A protein surface rich in lysine, arginine and serine poses an awkward chemical problem for a binder. Its side chains are well solvated and often flexible, so any new salt bridge or hydrogen bond must repay the cost of displacing water, and there is little nonpolar area to bury. The site examined here, on a peptidyl-prolyl cis-trans isomerase from a flowering plant, was a surface of this kind, formed largely by loops. The binder was a nanobody of 113 residues, numbered sequentially along its chain rather than by an antibody convention. All structures and binding effects were predicted by computation, and none was measured.

The target sequence was: MTSSSSRSSSGGEKVTASHILIKHQGSRRKASWKDPEGHVISNTTKDAAVSQLKSLREDIVSGKAKFEDVAATHSDCSSAKRGGDLGPFGKGQMQKPFEEATYALKVGEISDIVETDSGVHIIKRTA

The starting nanobody sequence was: EVQLVESGGGVVQPGGSLRLSCVASRIDVDESIMAWYRQTPGNQRDWLATIGIAGGTTYADSVKGRFTVSRDNAKNTVYLQMNSLRPEDTALYYCRDHFGGYWGQGTLVTVSS

Here is the predicted structure of the unmutated complex.
Amino acid sequence: MTSSSSRSSSGGEKVTASHILIKHQGSRRKASWKDPEGHVISNTTKDAAVSQLKSLREDIVSGKAKFEDVAATHSDCSSAKRGGDLGPFGKGQMQKPFEEATYALKVGEISDIVETDSGVHIIKRTA
Amino acid sequence: EVQLVESGGGVVQPGGSLRLSCVASRIDVDESIMAWYRQTPGNQRDWLATIGIAGGTTYADSVKGRFTVSRDNAKNTVYLQMNSLRPEDTALYYCRDHFGGYWGQGTLVTVSS
């Protein structure tokens, strides 16, 4: 909820989503709140990050774990503090693959693995 | 823990300029949506400017053309360049990490003759 009704050209519907980000050797920034020196991230291949995230996704979809708990523990994004909640956002604010994947989801739906320069994600659209 | 520390506030005359800084620790400013807000006593915090992950910027109408948000990823810092300041810009200015929901402590800007 940025209260600006004067949003520029993006004017379209906003979405609300949560995500889990796993960083890897190819990530633009190889550090995060939980790995400030980047030792783990720098030693994680992209394939290993994808495999980890697929396993986490399976745990969530099967009901073994809650999305929010997995995000708080495993996500390299600062939204981990909020269970992965990104709050509302509009077009033009995220990297394009992330934006496109999110807008394609129905409310309640969890994406497949989405790759961006930040790392690999799964996204849950919440509104 | 994530910290956002604003600085650069002060007293300036109308028409003057200030540059605010927000230094982040334990998050990267280019991996969140970063924003500037301001607050006057008794009021809600007002959104001013946003810089997205890809570097795109948006502004509230009240500051468009006068304020510029930018960042320096190497210093992990977000800036707010404020030009043509008016007495109405007097406020406590906050940096926010939109993804984490973190706020800084604020830096006071006073515009007075």

In the starting model, CDR1 placed D28, D30 and E31 against the target's basic K23, R28 and R29, while its R26 hydrogen-bonded to target W33. CDR2 lay beside target Q93 and Q95. CDR3 ran along target S78, K81 and R82, with its F99 resting on target C77, S79, L86 and M94. Each mutant was built from, and compared with, the best design up to that point, termed the incumbent.

The first mutant combined E to L at position 31 with Y to D at position 102, and its predicted recognition of the target was far poorer. In CDR1, E31 had formed a salt bridge with target K23 and lain against R29; in CDR3, Y102 had rested on target K81. The mutant could not be placed reliably on the target, and the loss of the charge pair could not be separated from that of the ring.

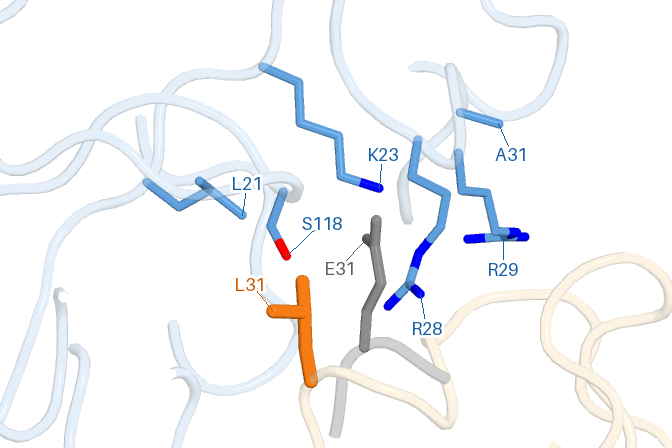
E to L at position 31 near target K23, R28 and R29, with the old side chain gray, the new one orange and target residues blue. In every panel, a dashed line is a polar contact in that particular model; a bond that most other predictions lack is treated as absent in the text.

Introducing G to S at position 52 was predicted to raise binding. This CDR2 glycine had only grazed target Q93, whereas serine packed against it, and binder E31 gained a hydrogen bond to target S118. A small polar side chain probably filled space beside the glutamine without crowding it. This mutant became the incumbent.

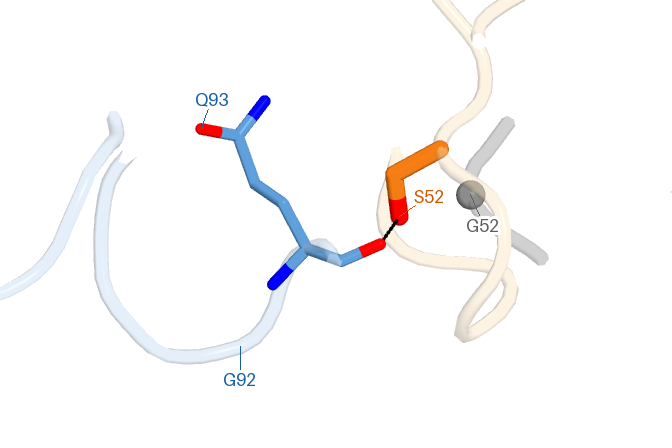
G to S at position 52, beside target G92 and Q93.

For S to G at position 52 together with I to R at position 53, the computed verdict was strongly detrimental. S52 had contacted target Q93, while I53 had made a main-chain hydrogen bond with Q93 and lain against target M94. No dependable complex emerged. Since glycine at 52 had been compatible with a defined complex at the start, the long, charged arginine beside the methionine was the likelier source of disruption, although it was not tested alone.

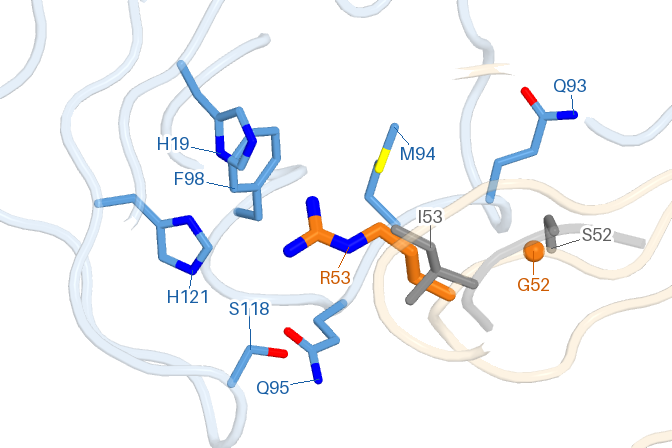
I to R at position 53 and S to G at position 52, with target Q93, M94 and Q95.

The expected effect on affinity of A to G at position 54 with H to L at position 98 was a large loss. Both positions kept their main-chain hydrogen bonds, to target Q93 and R82 respectively, but the packing of A54 against Q93 disappeared. Glycine may also have loosened CDR2, though the contacts changed too little to explain so large a decline.

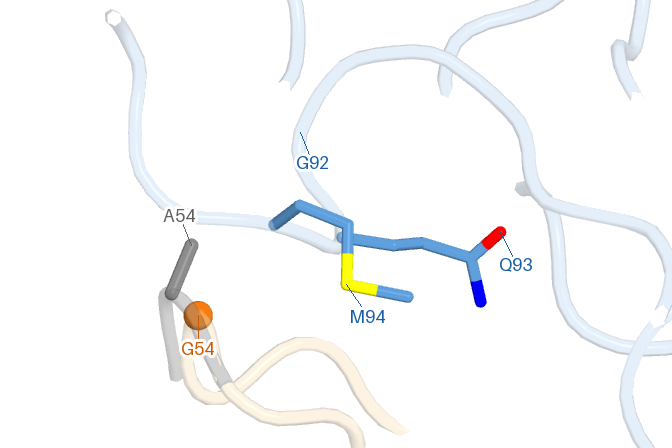
A to G at position 54, alongside target G92, Q93 and M94.

In the mutant with Y in place of E at position 31, modelled recognition was much poorer. The incumbent's glutamate had formed salt bridges with target K23 and R28 and a hydrogen bond with S118. Tyrosine instead lay against target H19, Q95, S118 and H121, hydrogen-bonding to the last. These contacts apparently could not replace a carboxylate between two positive charges.

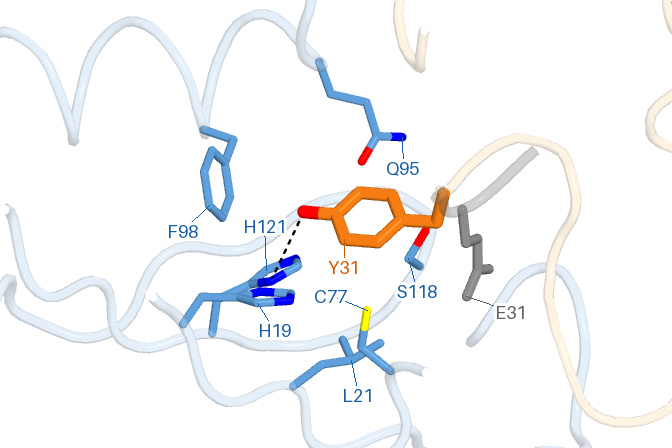
E to Y at position 31, among target H19, Q95, S118 and H121.

Substituting G to L at position 100 lowered predicted binding. The main chain of this CDR3 glycine had hydrogen-bonded to target S78, whereas leucine leaned on target K81 and R82. The nanobody shifted, gaining main-chain bonds to target R28 and R29 but losing the hold of R26 on target W33 and P36 and the salt bridge from E31 to target K23. The close approach to S78 seemed to leave little room for a bulky side chain.

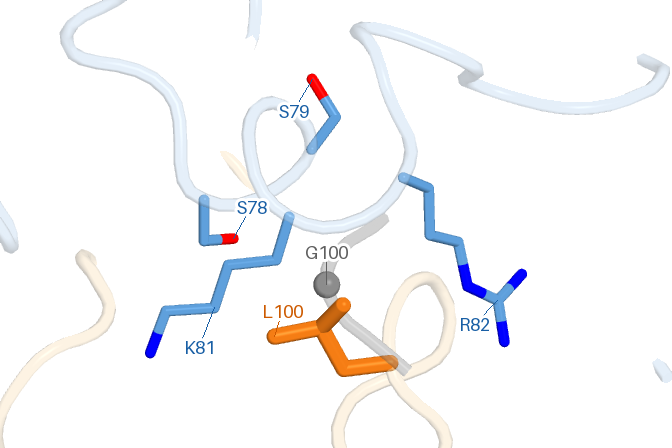
G to L at position 100, next to target S78, K81 and R82.

The pairing of D to T at position 30 with G to R at position 56 was computed to be beneficial. Position 30 exchanged its salt bridge with target R28 for a main-chain hydrogen bond, and R56 reached from CDR2 to target G92, where glycine had made no lasting contact. Binder E31 still touched target K23 but lost their salt bridge. Neither substitution could be credited individually, and both passed into the new incumbent.

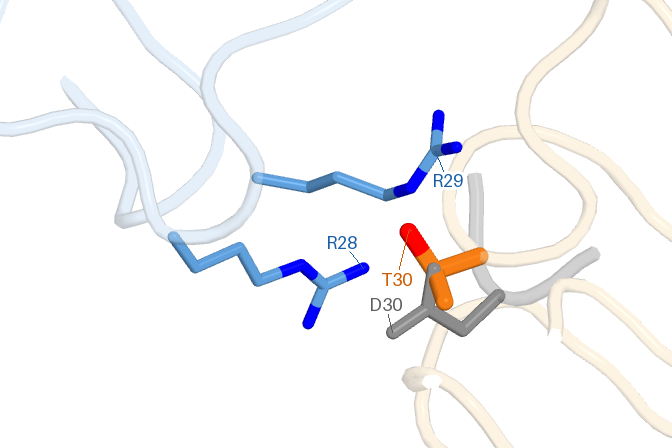
D to T at position 30, facing target R28 and R29.

Little effect on affinity was expected from I to A at position 53. Alanine preserved the main-chain bond with target Q93 and the contact with M94, giving up the one with Q95, while CDR1 traded several polar contacts. The position therefore appeared to depend more on its backbone than on the bulk of isoleucine. The incumbent was retained.

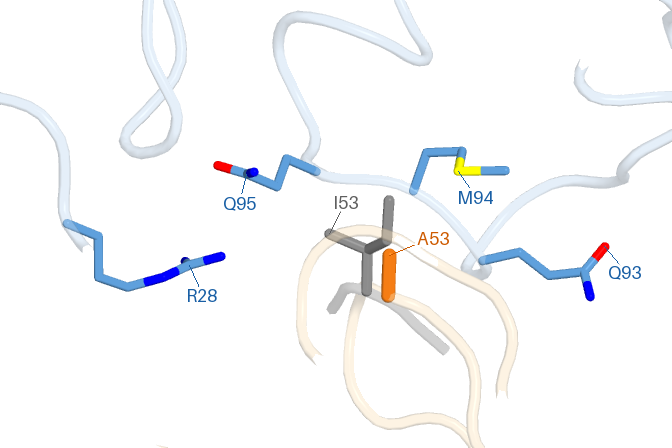
I to A at position 53, with target Q93, M94 and Q95.

With E to Y at position 31 and G to S at position 100, predicted recognition was far poorer. E31 had bridged to target R28 and hydrogen-bonded to S118, and G100 had bonded to target S78; the mutant yielded no trustworthy binding geometry. Tyrosine at 31 had already fared badly alone, so the result said little about serine at 100.

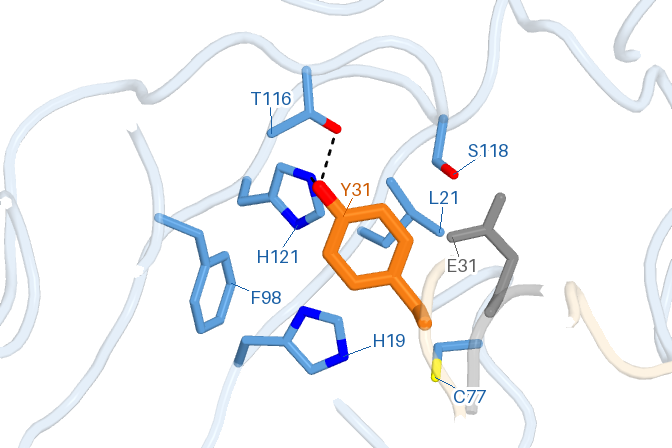
E to Y at position 31, with target H19, S118 and H121 nearby.

Introducing D to I at position 28 along with S to G at position 52 was predicted to weaken binding. Isoleucine remained against target R29 but could not keep the aspartate's salt bridge with K23, which binder E31 took up while losing its bonds to target R28 and S118. Glycine surrendered the serine's packing on target Q93 and its hydrogen bond to that residue's backbone. Given the earlier gain from serine, its removal may have accounted for much of the decline.

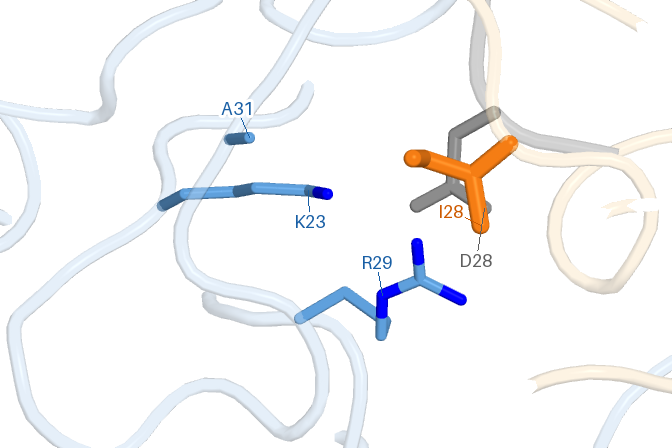
D to I at position 28, beside target K23, R29 and A31.

The computed verdict on D to Y at position 97 was severely detrimental. This CDR3 aspartate had hydrogen-bonded to target S78, and with tyrosine the complex could no longer be modelled with confidence. A short carboxylate is a good partner for a serine, and a large ring presumably could not reproduce that geometry.

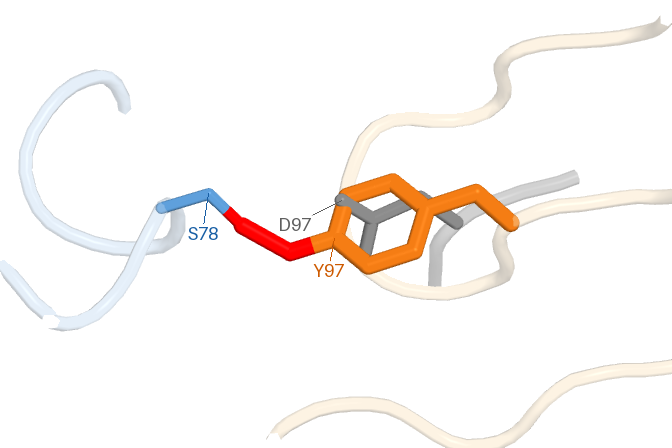
D to Y at position 97, shown with target S78.

For F to E at position 99, the expected effect on affinity was a steep fall. Phenylalanine had nestled against target S79, L86 and M94 and made a main-chain bond to R82, whereas glutamate only brushed target M1, R82 and L86. The nanobody moved, and binder R26 lost its bonds to target W33. A carboxylate was probably too costly to desolvate in this largely nonpolar patch, even with an arginine nearby.

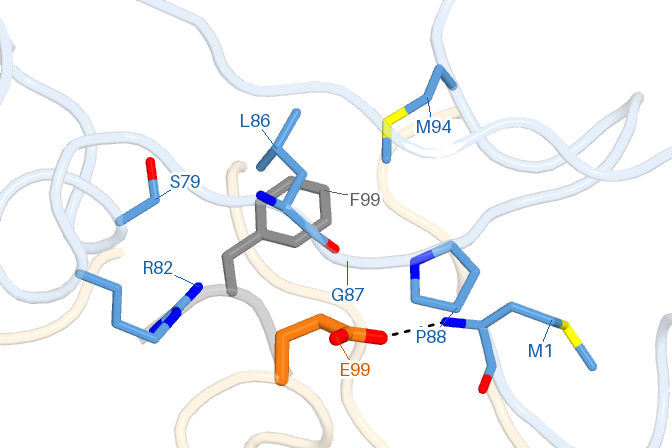
F to E at position 99, amid target S79, R82, L86 and M94.

In the mutant carrying D to F at position 28 and H to L at position 98, predicted recognition was better. Phenylalanine gave up the salt bridge with target K23 but spread across R29 and A31, and binder E31 resumed its pairing with K23. An aromatic face can cover the long arginine side chain, which may have suited this location. L98 kept the main-chain bond to target R82, and its presence here suggested that glycine at 54 had been the earlier liability, although neither was tested singly. The double mutant became the incumbent.

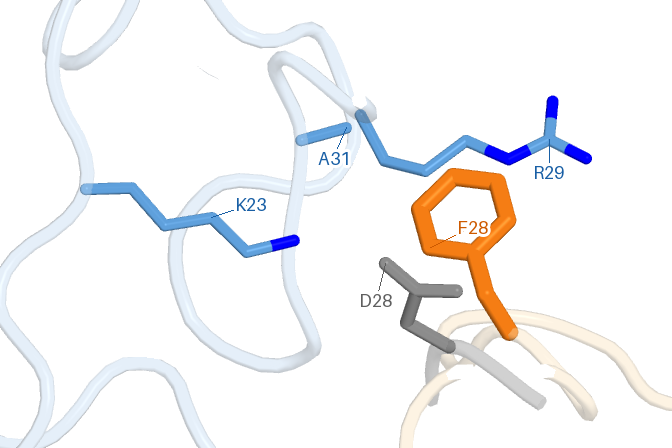
D to F at position 28, against target K23, R29 and A31.

Changing Y to E at position 102 reduced predicted binding. The ring's packing on target K81 was replaced by a salt bridge with the same lysine. Such an ion pair, if exposed to water, was plausibly worth less than covering the lysine's hydrocarbon stem.

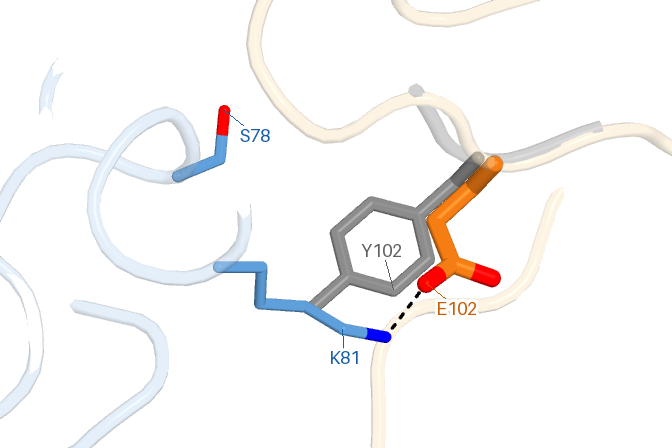
Y to E at position 102, near target S78 and K81.

Together, G to H at position 101 and Y to L at position 102 were computed to be highly detrimental. Histidine packed against and hydrogen-bonded to target R82, which glycine had scarcely reached, but leucine lost the tyrosine's contact with target K81. The main-chain bonds from binder L98 to target R82 and from G100 to target S78 also vanished, suggesting that CDR3 no longer sat properly.

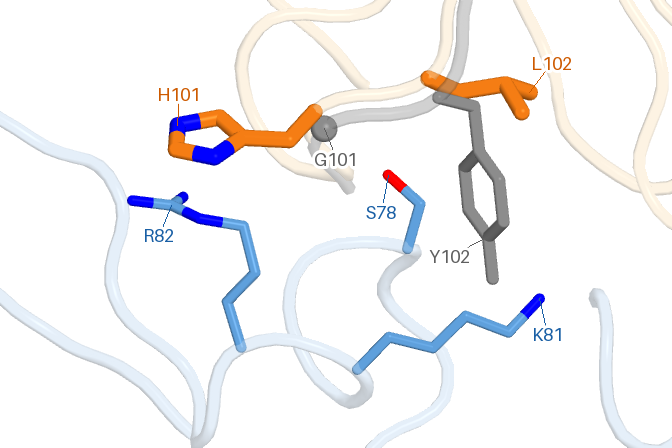
G to H at position 101 and Y to L at position 102, with target S78, K81 and R82.

The expected effect of F to A at position 28 with L to D at position 98 was a large drop in affinity. Alanine still touched target R29 but no longer A31. Aspartate lost the main-chain bond to target R82 and formed a salt bridge with R7, near the target's N terminus, as the nanobody changed position. The new charge may have drawn CDR3 away, but the loss of the ring could equally have contributed.

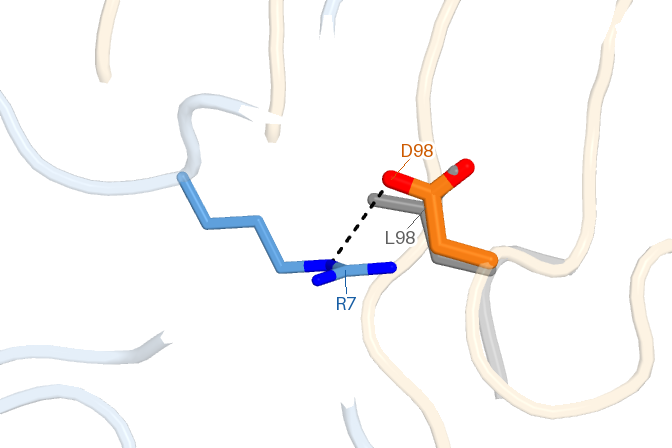
L to D at position 98, shown with target R7.

With T to D at position 30, modelled recognition improved. Threonine had by now only marginal contact with target R29, whereas the restored aspartate formed salt bridges with both R28 and R29. The single substitution indicated that these adjacent arginines favored an acid, and hinted that the earlier paired gain had owed more to binder R56. This mutant became the incumbent.

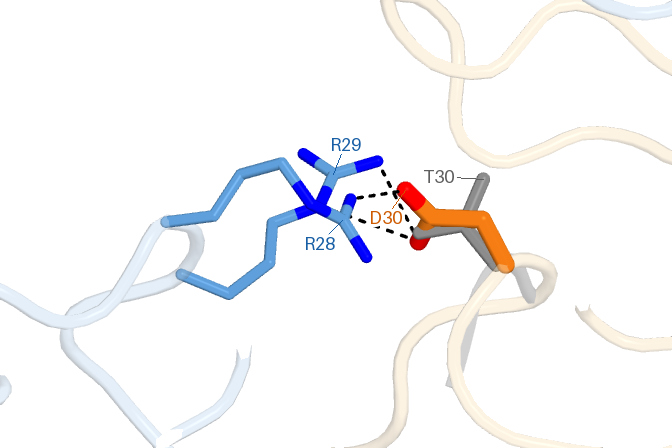
T to D at position 30, with target R28 and R29.

Introducing S to H at position 52 with G to E at position 101 was predicted to lower binding. Histidine still lay against target Q93 but lacked the serine's hydrogen bond to its backbone. Glutamate made fuller contact with target R82 than glycine had, without forming a salt bridge. The lost hydrogen bond was a plausible cause, though the two effects were not separated.

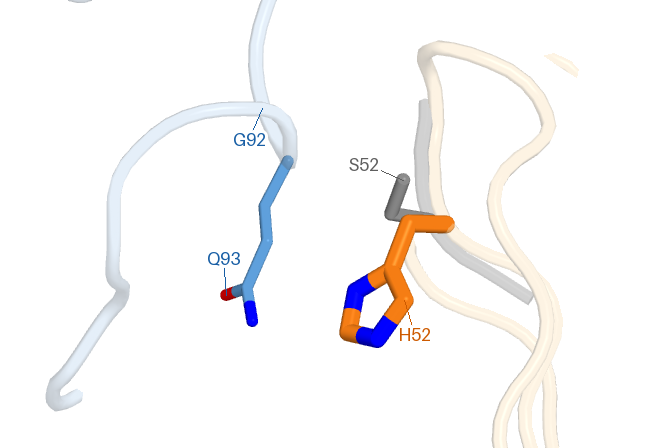
S to H at position 52, beside target G92 and Q93.

The best design overall was thus the incumbent produced by restoring D30. It was predicted to bind far better than the starting nanobody, through a confidently modelled interface, and differed from it by D to F at position 28, G to S at position 52, G to R at position 56 and H to L at position 98. R56 made no steady target contact in this model, so its role remained uncertain.

Its sequence was: EVQLVESGGGVVQPGGSLRLSCVASRIFVDESIMAWYRQTPGNQRDWLATISIAGRTTYADSVKGRFTVSRDNAKNTVYLQMNSLRPEDTALYYCRDLFGGYWGQGTLVTVSS

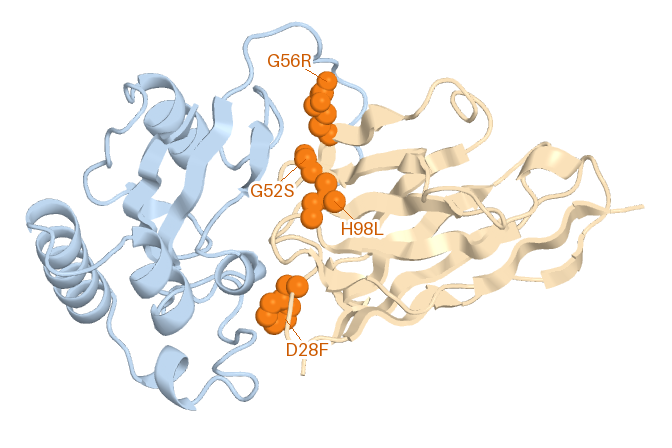
The whole final complex, with the target pale blue, the binder pale orange and the side chains that differ from the start as orange spheres.

Taken together, the predictions favored a distinct chemistry in each loop. In CDR1, they favored acids at positions 30 and 31 facing target K23, R28 and R29, with R26 bonded to target W33. An aromatic ring at 28 covered target R29 and A31, although it was only introduced alongside L98. In CDR2, they favored a small hydrogen-bonding residue at 52 and main-chain pairing of positions 53 and 54 with target Q93; either isoleucine or alanine served at 53. In CDR3, they favored D97 and G100 against target S78, an uncharged residue at 98, phenylalanine at 99 on target L86 and M94, and tyrosine at 102 over target K81.

The predictions disfavored removing the acid at 31, adding bulk at 97 or 100, and placing an acid at 99 or 102. Arginine at 53, glycine at 54, aspartate at 98 and larger residues at 101 were also suspect, though seen only in double mutants. Despite the site's many positive charges, acids were favored only at particular positions, and elsewhere the models preferred aromatic packing and undisturbed main-chain hydrogen bonds.